# Reshaping a minibinder against a Raoultella SEL1-like repeat protein

A glutamate stood out at this site on the target, a SEL1-like repeat protein from unclassified Raoultella: it paired with a binder arginine while also lying against hydrophobic side chains. The 79-residue minibinder docked mainly through its second helix. All structures, and every verdict on whether a swap helped, hurt or preserved binding, were computed rather than measured.

Target sequence: MAGLIILLAIIYIATNDRDSTLSKLKSAGENGNAEAQYALGLMYFYGEMLDVDYEQARAWYEKAAAQKMHRHSSILA

Starting binder: ERRGGESESERRRRIAIARRITEPFARLGLRLIEREFRRRRRRGRNREEVAREERKARRRLIAAAYILTVLIEINISNA

Each variant was built on the best design so far, called the reference. All swaps were in the binder.

## 1. p.Phe25Thr + p.Tyr66His

Binder Phe25, in helix 1, had no lasting target contact, while Tyr66, in helix 2, lay against target Tyr38, Ala39 and Leu42. After these swaps, predicted affinity was lower. Thr25 reached target Ile5 and Ile6, and His66 kept tyrosine's partners while hydrogen-bonding to the target's Glu35 backbone. The smaller, more polar ring may have covered this patch less well.

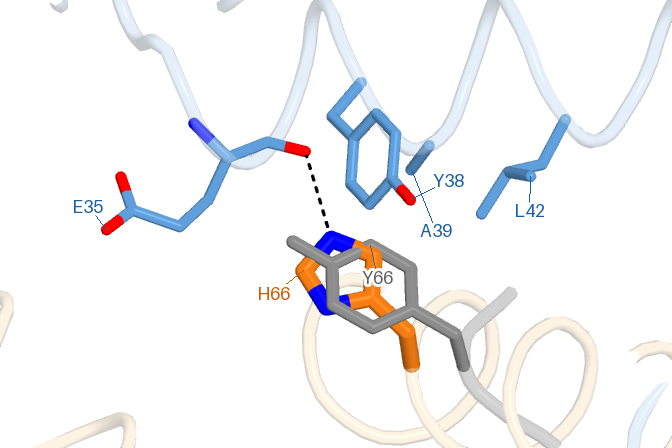
The p.Tyr66His swap, old side chain gray and new orange, with target Glu35, Tyr38, Ala39 and Leu42 in blue. Only one of the repeated predictions is pictured each time, with dashes for its possible hydrogen bonds; the text counts only contacts that most of the models share.

## 2. p.Arg60Lys + p.Tyr66Lys + p.Asn78Asp

Binder Arg60 hydrogen-bonded to the target's Tyr46 backbone and paired with its Glu48. Tyr66 covered the hydrophobic patch, and loop residue Asn78 grazed target Lys24. Against the reference, this variant lost heavily on computed affinity. No reliable pose emerged, though lysine is plausibly a poor substitute for a packed ring.

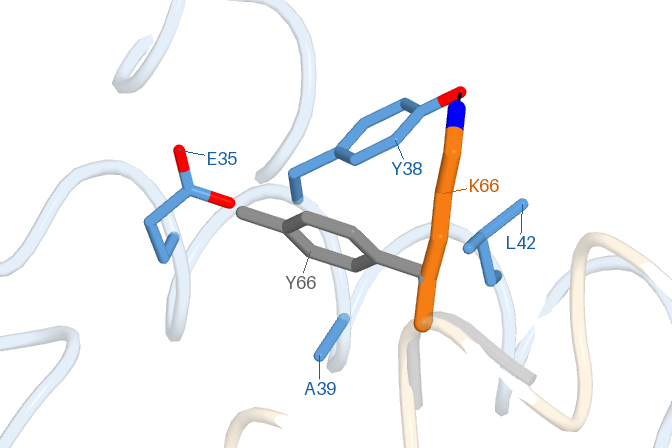
The p.Tyr66Lys swap beside target Glu35, Tyr38, Ala39 and Leu42.

## 3. p.Arg11Lys + p.Leu32Phe + p.Leu71Lys

Binder Arg11 touched target Asn33 and formed the salt bridge to Glu35. Leu32 brushed target Met1, and Leu71 skimmed target Thr21, Leu25 and Met49. With these swaps, modelled binding dropped sharply. The binder could not be placed with confidence; a charge near the target's leucine and methionine may have contributed.

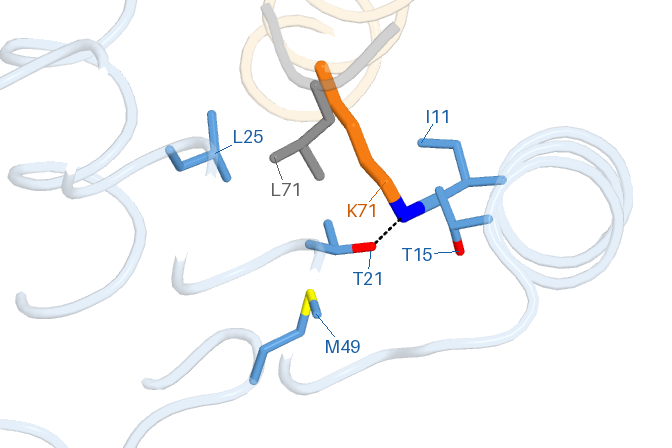
The p.Leu71Lys swap near target Thr21, Leu25 and Met49.

## 4. p.Tyr66Phe + p.Val70Arg

Binder Tyr66 and Val70, a helical turn apart, shared target Ala39, and Val70 also met target Glu35. The pair of swaps was predicted to leave a poorer binder. Both new residues kept the old partners, but the pose moved, and helix 1 lost packing on target Asn33 and Glu35 and its salt bridge to target Arg71. Perhaps arginine was too long for valine's place.

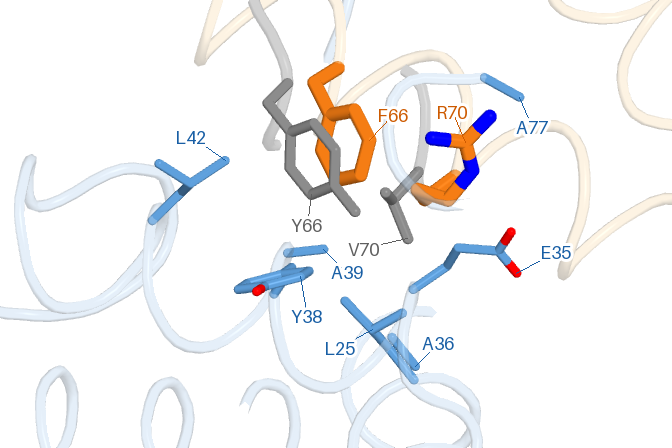
The p.Tyr66Phe + p.Val70Arg swaps with target Glu35, Tyr38, Ala39 and Leu42.

## 5. p.Arg11Lys + p.Leu61Gln + p.Leu71Met

Binder Arg11 held target Glu35, Leu61 had no regular partner, and Leu71 lightly touched target Thr21, Leu25 and Met49. Once altered, the binder was expected to grip far more loosely than the reference. Its placement was uncertain, so contacts could not explain the loss.

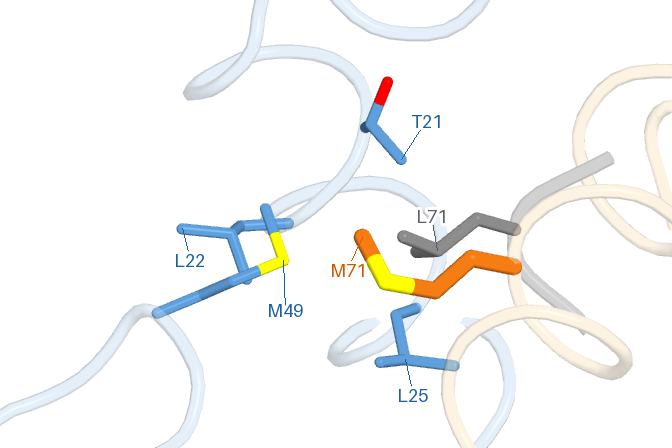
The p.Leu71Met swap among target Thr21, Leu22, Leu25 and Met49.

## 6. p.Tyr66Lys + p.Ile67Tyr + p.Asn78Trp

Next to the patch under Tyr66, binder Ile67 nestled against target Leu42, Met43 and Glu48, while Asn78 just reached target Lys24. After the swaps, predicted affinity was much lower, with no dependable pose. A new charge beside a bulkier ring probably disrupted the middle of the interface.

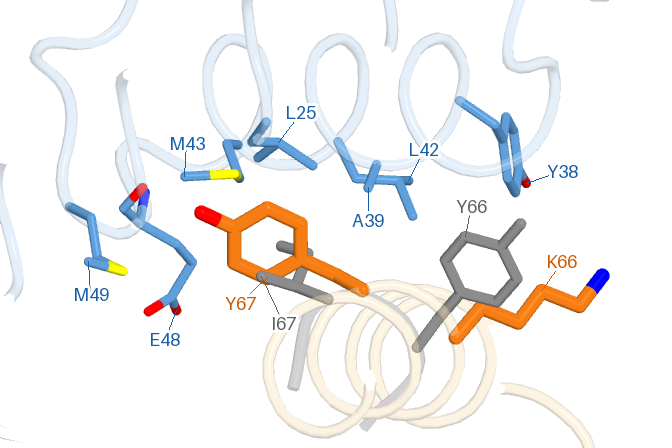
The p.Ile67Tyr + p.Tyr66Lys swaps overlaid on the reference pose, with target Tyr38, Leu42, Met43 and Glu48.

## 7. p.Glu8Thr + p.Ala63Leu + p.Asn75Gly

Binder Glu8 paired with target Arg71, Ala63 sat against target Leu42 and Tyr46, and Asn75 hydrogen-bonded to target Thr21. This variant lost to the reference on computed affinity. Both polar links disappeared. Leu63 additionally reached target Glu48, but the binder shifted and Ile67 left target Leu42 and Glu48, suggesting that leucine had displaced its neighbour.

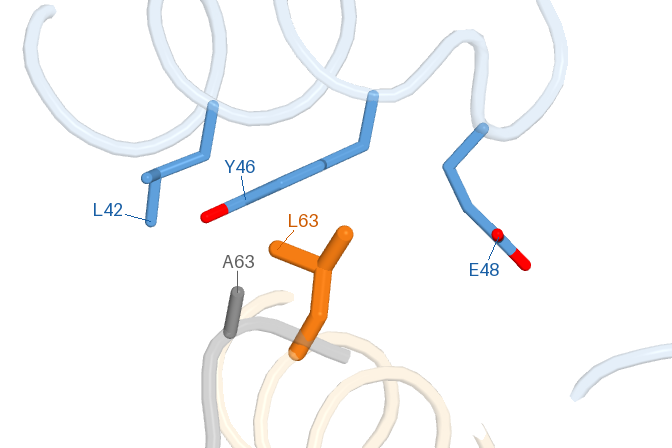
The p.Ala63Leu swap against target Leu42, Tyr46 and Glu48.

## 8. p.Arg11His + p.Arg59Ile + p.Tyr66Phe

Binder Arg11 engaged target Asn33 and Glu35, Arg59 grazed target Tyr46, and Tyr66 occupied its patch. Binding fell steeply in the model, and no trustworthy pose remained. Histidine, shorter and mostly neutral, would be unlikely to preserve arginine's salt bridge.

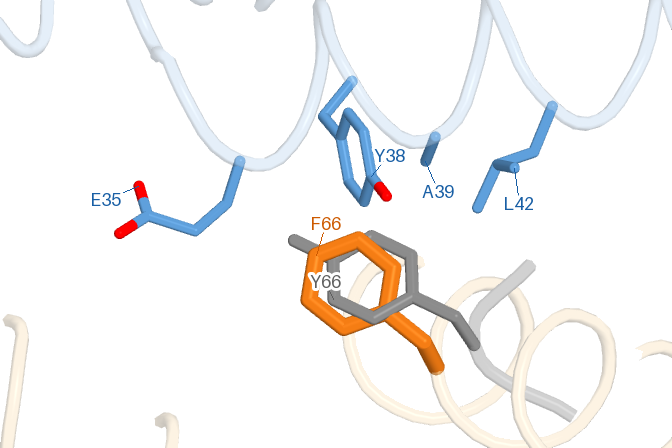
The p.Tyr66Phe swap beside target Glu35, Tyr38, Ala39 and Leu42.

## 9. p.Ile67Gln + p.Ile74Leu + p.Asn75Arg

Along helix 2, Ile67 met target Leu42 and Met43, Ile74 met target Lys24 and Leu25, and Asn75 bonded to target Thr21. These swaps were predicted to leave a much poorer binder. Its position was unresolved, but polar glutamine may have suited the hydrophobic surface badly.

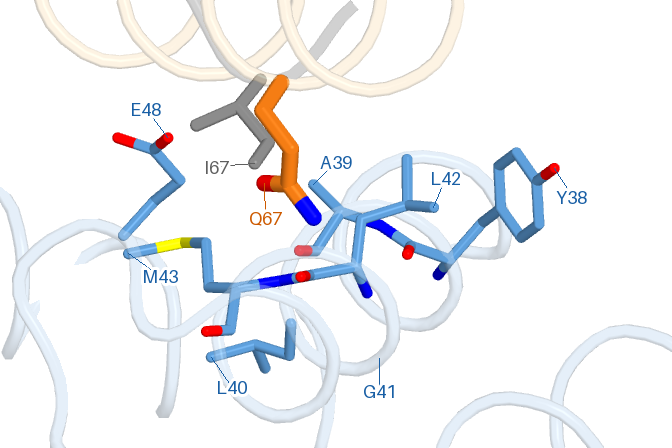
The p.Ile67Gln swap superposed on the reference pose, with target Ala39, Leu42, Met43 and Glu48.

## 10. p.Leu32Met + p.Ile67Asp + p.Leu71Glu

Binder Leu32 and Leu71 made only glancing contacts, whereas Ile67 rested on target Leu42, Met43 and Glu48. Once these swaps were made, the expected grip was far looser. No convincing pose was found. Burying carboxylates is costly, and target Glu48 could also have repelled Asp67.

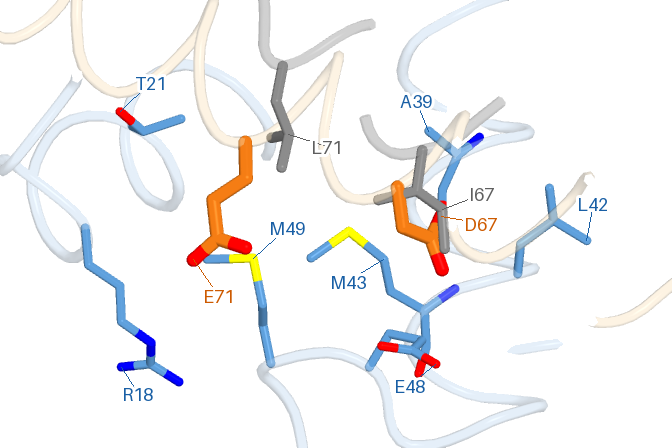
The p.Ile67Asp + p.Leu71Glu swaps laid onto the reference pose, with target Thr21, Leu42, Met43, Glu48 and Met49.

## 11. p.Tyr66Arg + p.Ile67Met + p.Ile72Val

Binder Tyr66 and Ile67 both pressed on target Leu42, while Ile72 had no persistent contact. After the swaps, computed affinity was far lower. Without a credible pose, I could only suspect the replacement of closely fitting side chains by flexible ones, one of them charged.

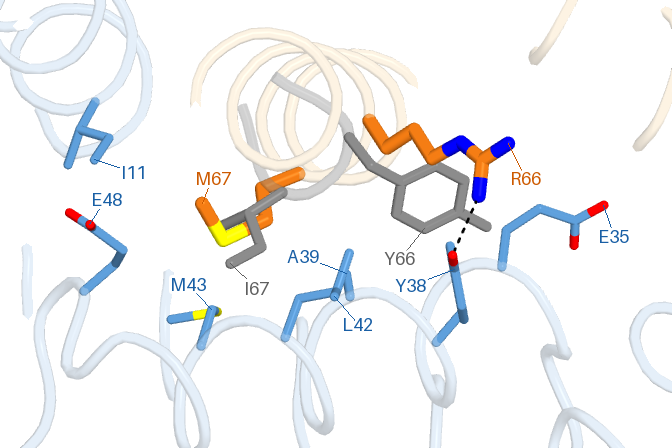
The p.Ile67Met + p.Tyr66Arg swaps with target Glu35, Tyr38, Leu42 and Met43.

## 12. p.Phe25Leu + p.Ile67Val

Binder Phe25 lacked a stable partner, and Ile67 spanned target Leu42, Met43 and Glu48. The variant roughly tied on predicted affinity, so the starting design remained the reference. Leu25 picked up target Ile6, while Val67 lost target Glu48 but kept Leu42 and Met43. A smaller β-branched residue apparently preserved the packing that mattered.

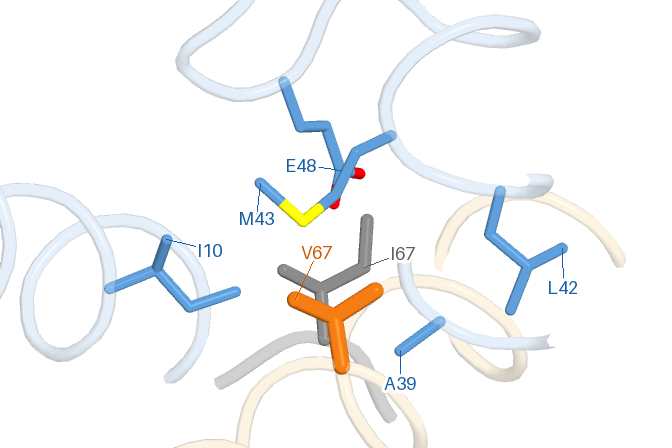
The p.Ile67Val swap near target Leu42, Met43 and Glu48.

## 13. p.Gly29Glu + p.Ile62Arg

Neither Gly29, in helix 1, nor Ile62, in helix 2, consistently touched the target. With both swapped, modelled binding rose, and this variant became the reference. Arg62 stayed out of contact, but Glu29 hydrogen-bonded to the backbone of target Gly3, Leu4 and Ile5. The first turn of a helix exposes unpaired amide groups, so the carboxylate probably helped by capping the target's N-terminal helix.

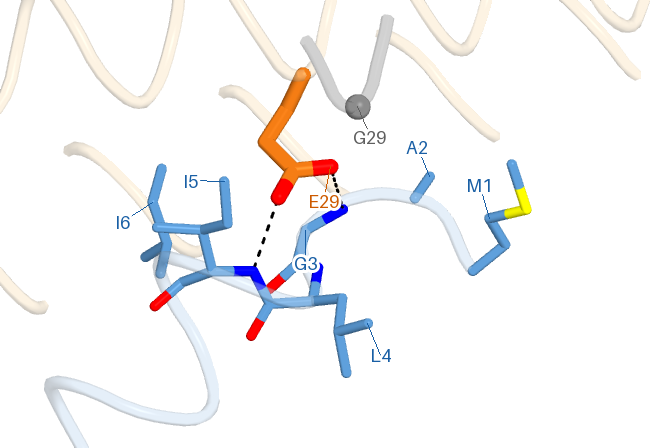
The p.Gly29Glu swap beside target Gly3, Leu4 and Ile5.

## 14. p.Phe25Thr + p.Arg45Gly + p.Tyr66His

Binder Phe25 now brushed target Ile5 and Ile6, loop residue Arg45 had no steady partner, and Tyr66 retained its patch. Against the new reference, the swaps were predicted to leave a poorer binder. The pose shifted, Thr25 settled against target Leu4, Ile5 and Leu8, and His66 again bonded to the target's Glu35 backbone. Losing tyrosine may have outweighed the added packing.

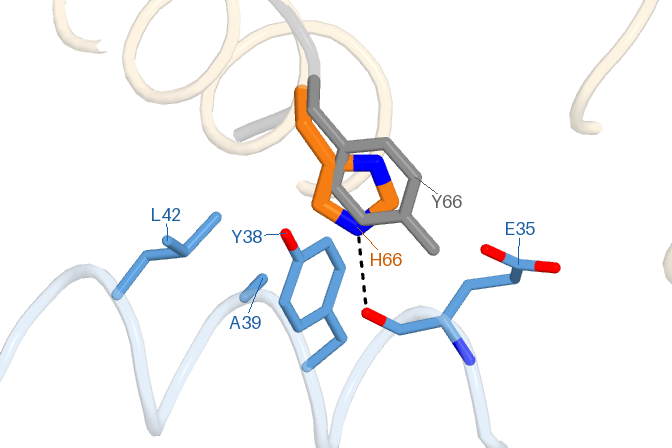
The p.Tyr66His swap with target Glu35, Tyr38, Ala39 and Leu42.

## 15. p.Phe25Thr + p.Ile74Val + p.Ala79Gln

Binder Phe25 skimmed target Ile5 and Ile6, Ile74 leaned on target Lys24, and terminal Ala79 made no lasting contact. Once changed, the binder was expected to grip more tightly, and all three swaps were carried forward.

Thr25 met target Leu4, Ile5 and Leu8, Val74 touched target Lys24 and Leu25, and Gln79 grazed that lysine. The pose shifted, bringing binder Leu28, Leu61 and Leu68 onto target Leu4, Ile5 and Leu8 respectively, although losses included the salt bridge to target Arg71. Variant 14 showed the same rearrangement, suggesting that the small threonine made room for the target's N-terminal helix, this time with Tyr66 intact.

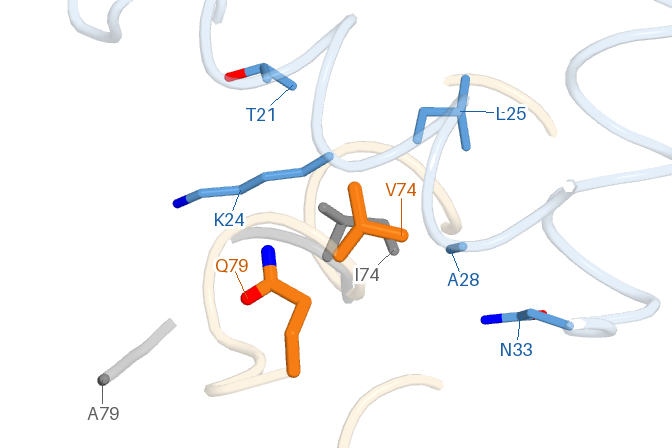
The p.Ile74Val + p.Ala79Gln swaps near target Thr21, Lys24, Leu25 and Ala28.

## 16. p.Arg12Thr + p.Thr25Lys + p.Ile67Leu

Binder Arg12 had no regular contact, Thr25 lay on the target's N-terminal helix, and Ile67 on target Leu42, Met43 and Glu48. After the swaps, predicted affinity was much lower. Lys25 retained only target Ile5, Leu67 traded target Leu42 for Ala39, and binder Leu28 and Leu61 lost their new packing as the pose moved. A long, charged residue probably fitted that greasy helix poorly, though leucine's different branching may also have mattered.

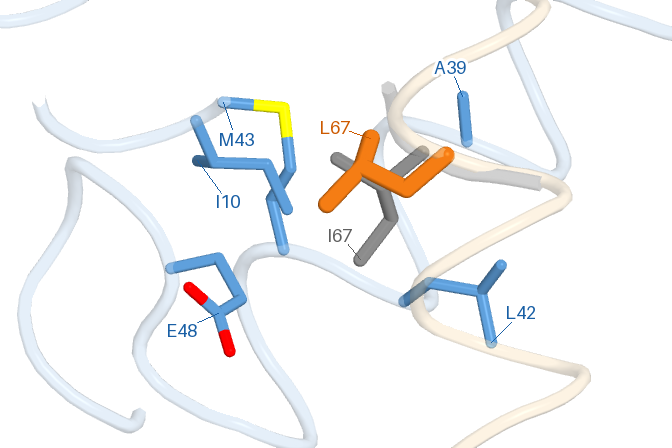
The p.Ile67Leu swap among target Ala39, Leu42, Met43 and Glu48.

## 17. p.Arg2Pro + p.Thr22Ile + p.Tyr66His

Binder Arg2 lacked a steady partner, Thr22 grazed target Ile5 and Leu8, and Tyr66 by now both covered its patch and hydrogen-bonded to the target's Glu35 backbone. This variant lost to the reference on computed affinity. Pro2 remained unengaged, Ile22 brushed target Ile5, and His66 kept tyrosine's contacts. However, target Glu35 lost its bridge to binder Arg11 and lay close to binder Glu73, a likely electrostatic penalty.

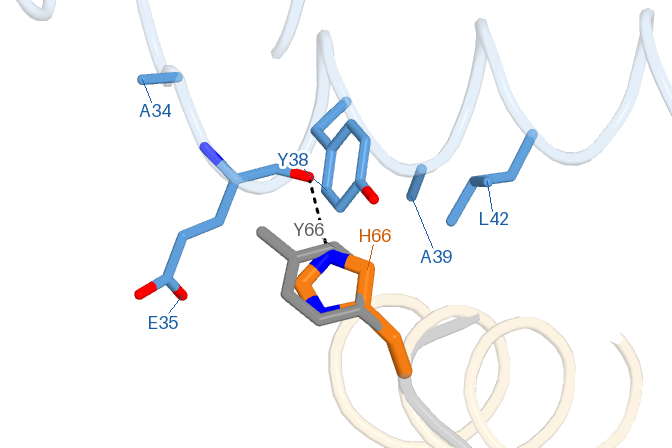
The p.Tyr66His swap beside target Ala34, Glu35, Tyr38, Ala39 and Leu42.

## What this target wants from a binder

Variant 15 was the best design, predicted to bind far better than the start. It carried p.Phe25Thr + p.Gly29Glu + p.Ile62Arg + p.Ile74Val + p.Ala79Gln.

Final binder: ERRGGESESERRRRIAIARRITEPTARLELRLIEREFRRRRRRGRNREEVAREERKARRRLRAAAYILTVLIEVNISNQ

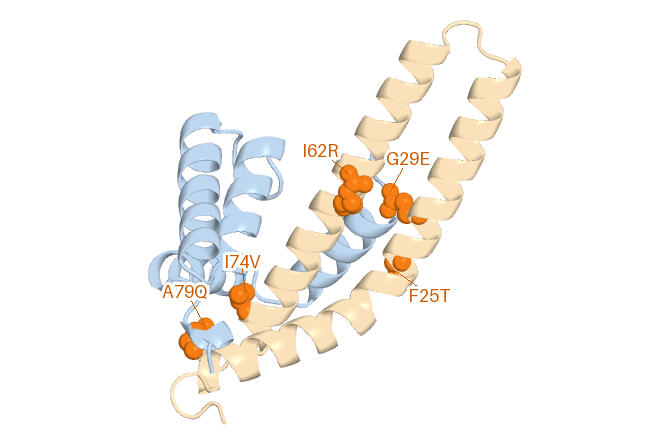
The final complex, target pale blue and binder pale orange, with side chains that differ from the start as orange spheres.

Swaps always came in groups, so individual preferences remain inferences. The predictions favored a largely hydrophobic face on helix 2: small Ala63, aromatic Tyr66 and a β-branched residue at 67 around target Leu42, followed by compact Val70, Leu71 and Val74. Polar anchors bordered it, with Arg11 pairing with target Glu35, Arg60 with target Glu48, and Asn75 bonding to target Tyr12, Asn16 and Thr21.

Both predicted gains involved the target's N-terminal helix, favoring a carboxylate at binder position 29 to cap it and a small residue at 25 to let nearby leucines close in. The predictions disfavored variants with histidine at 66, extra bulk at 63, a replacement for Arg11, polar residues at 67, or a charge at 25, 66, 67, 70 or 71.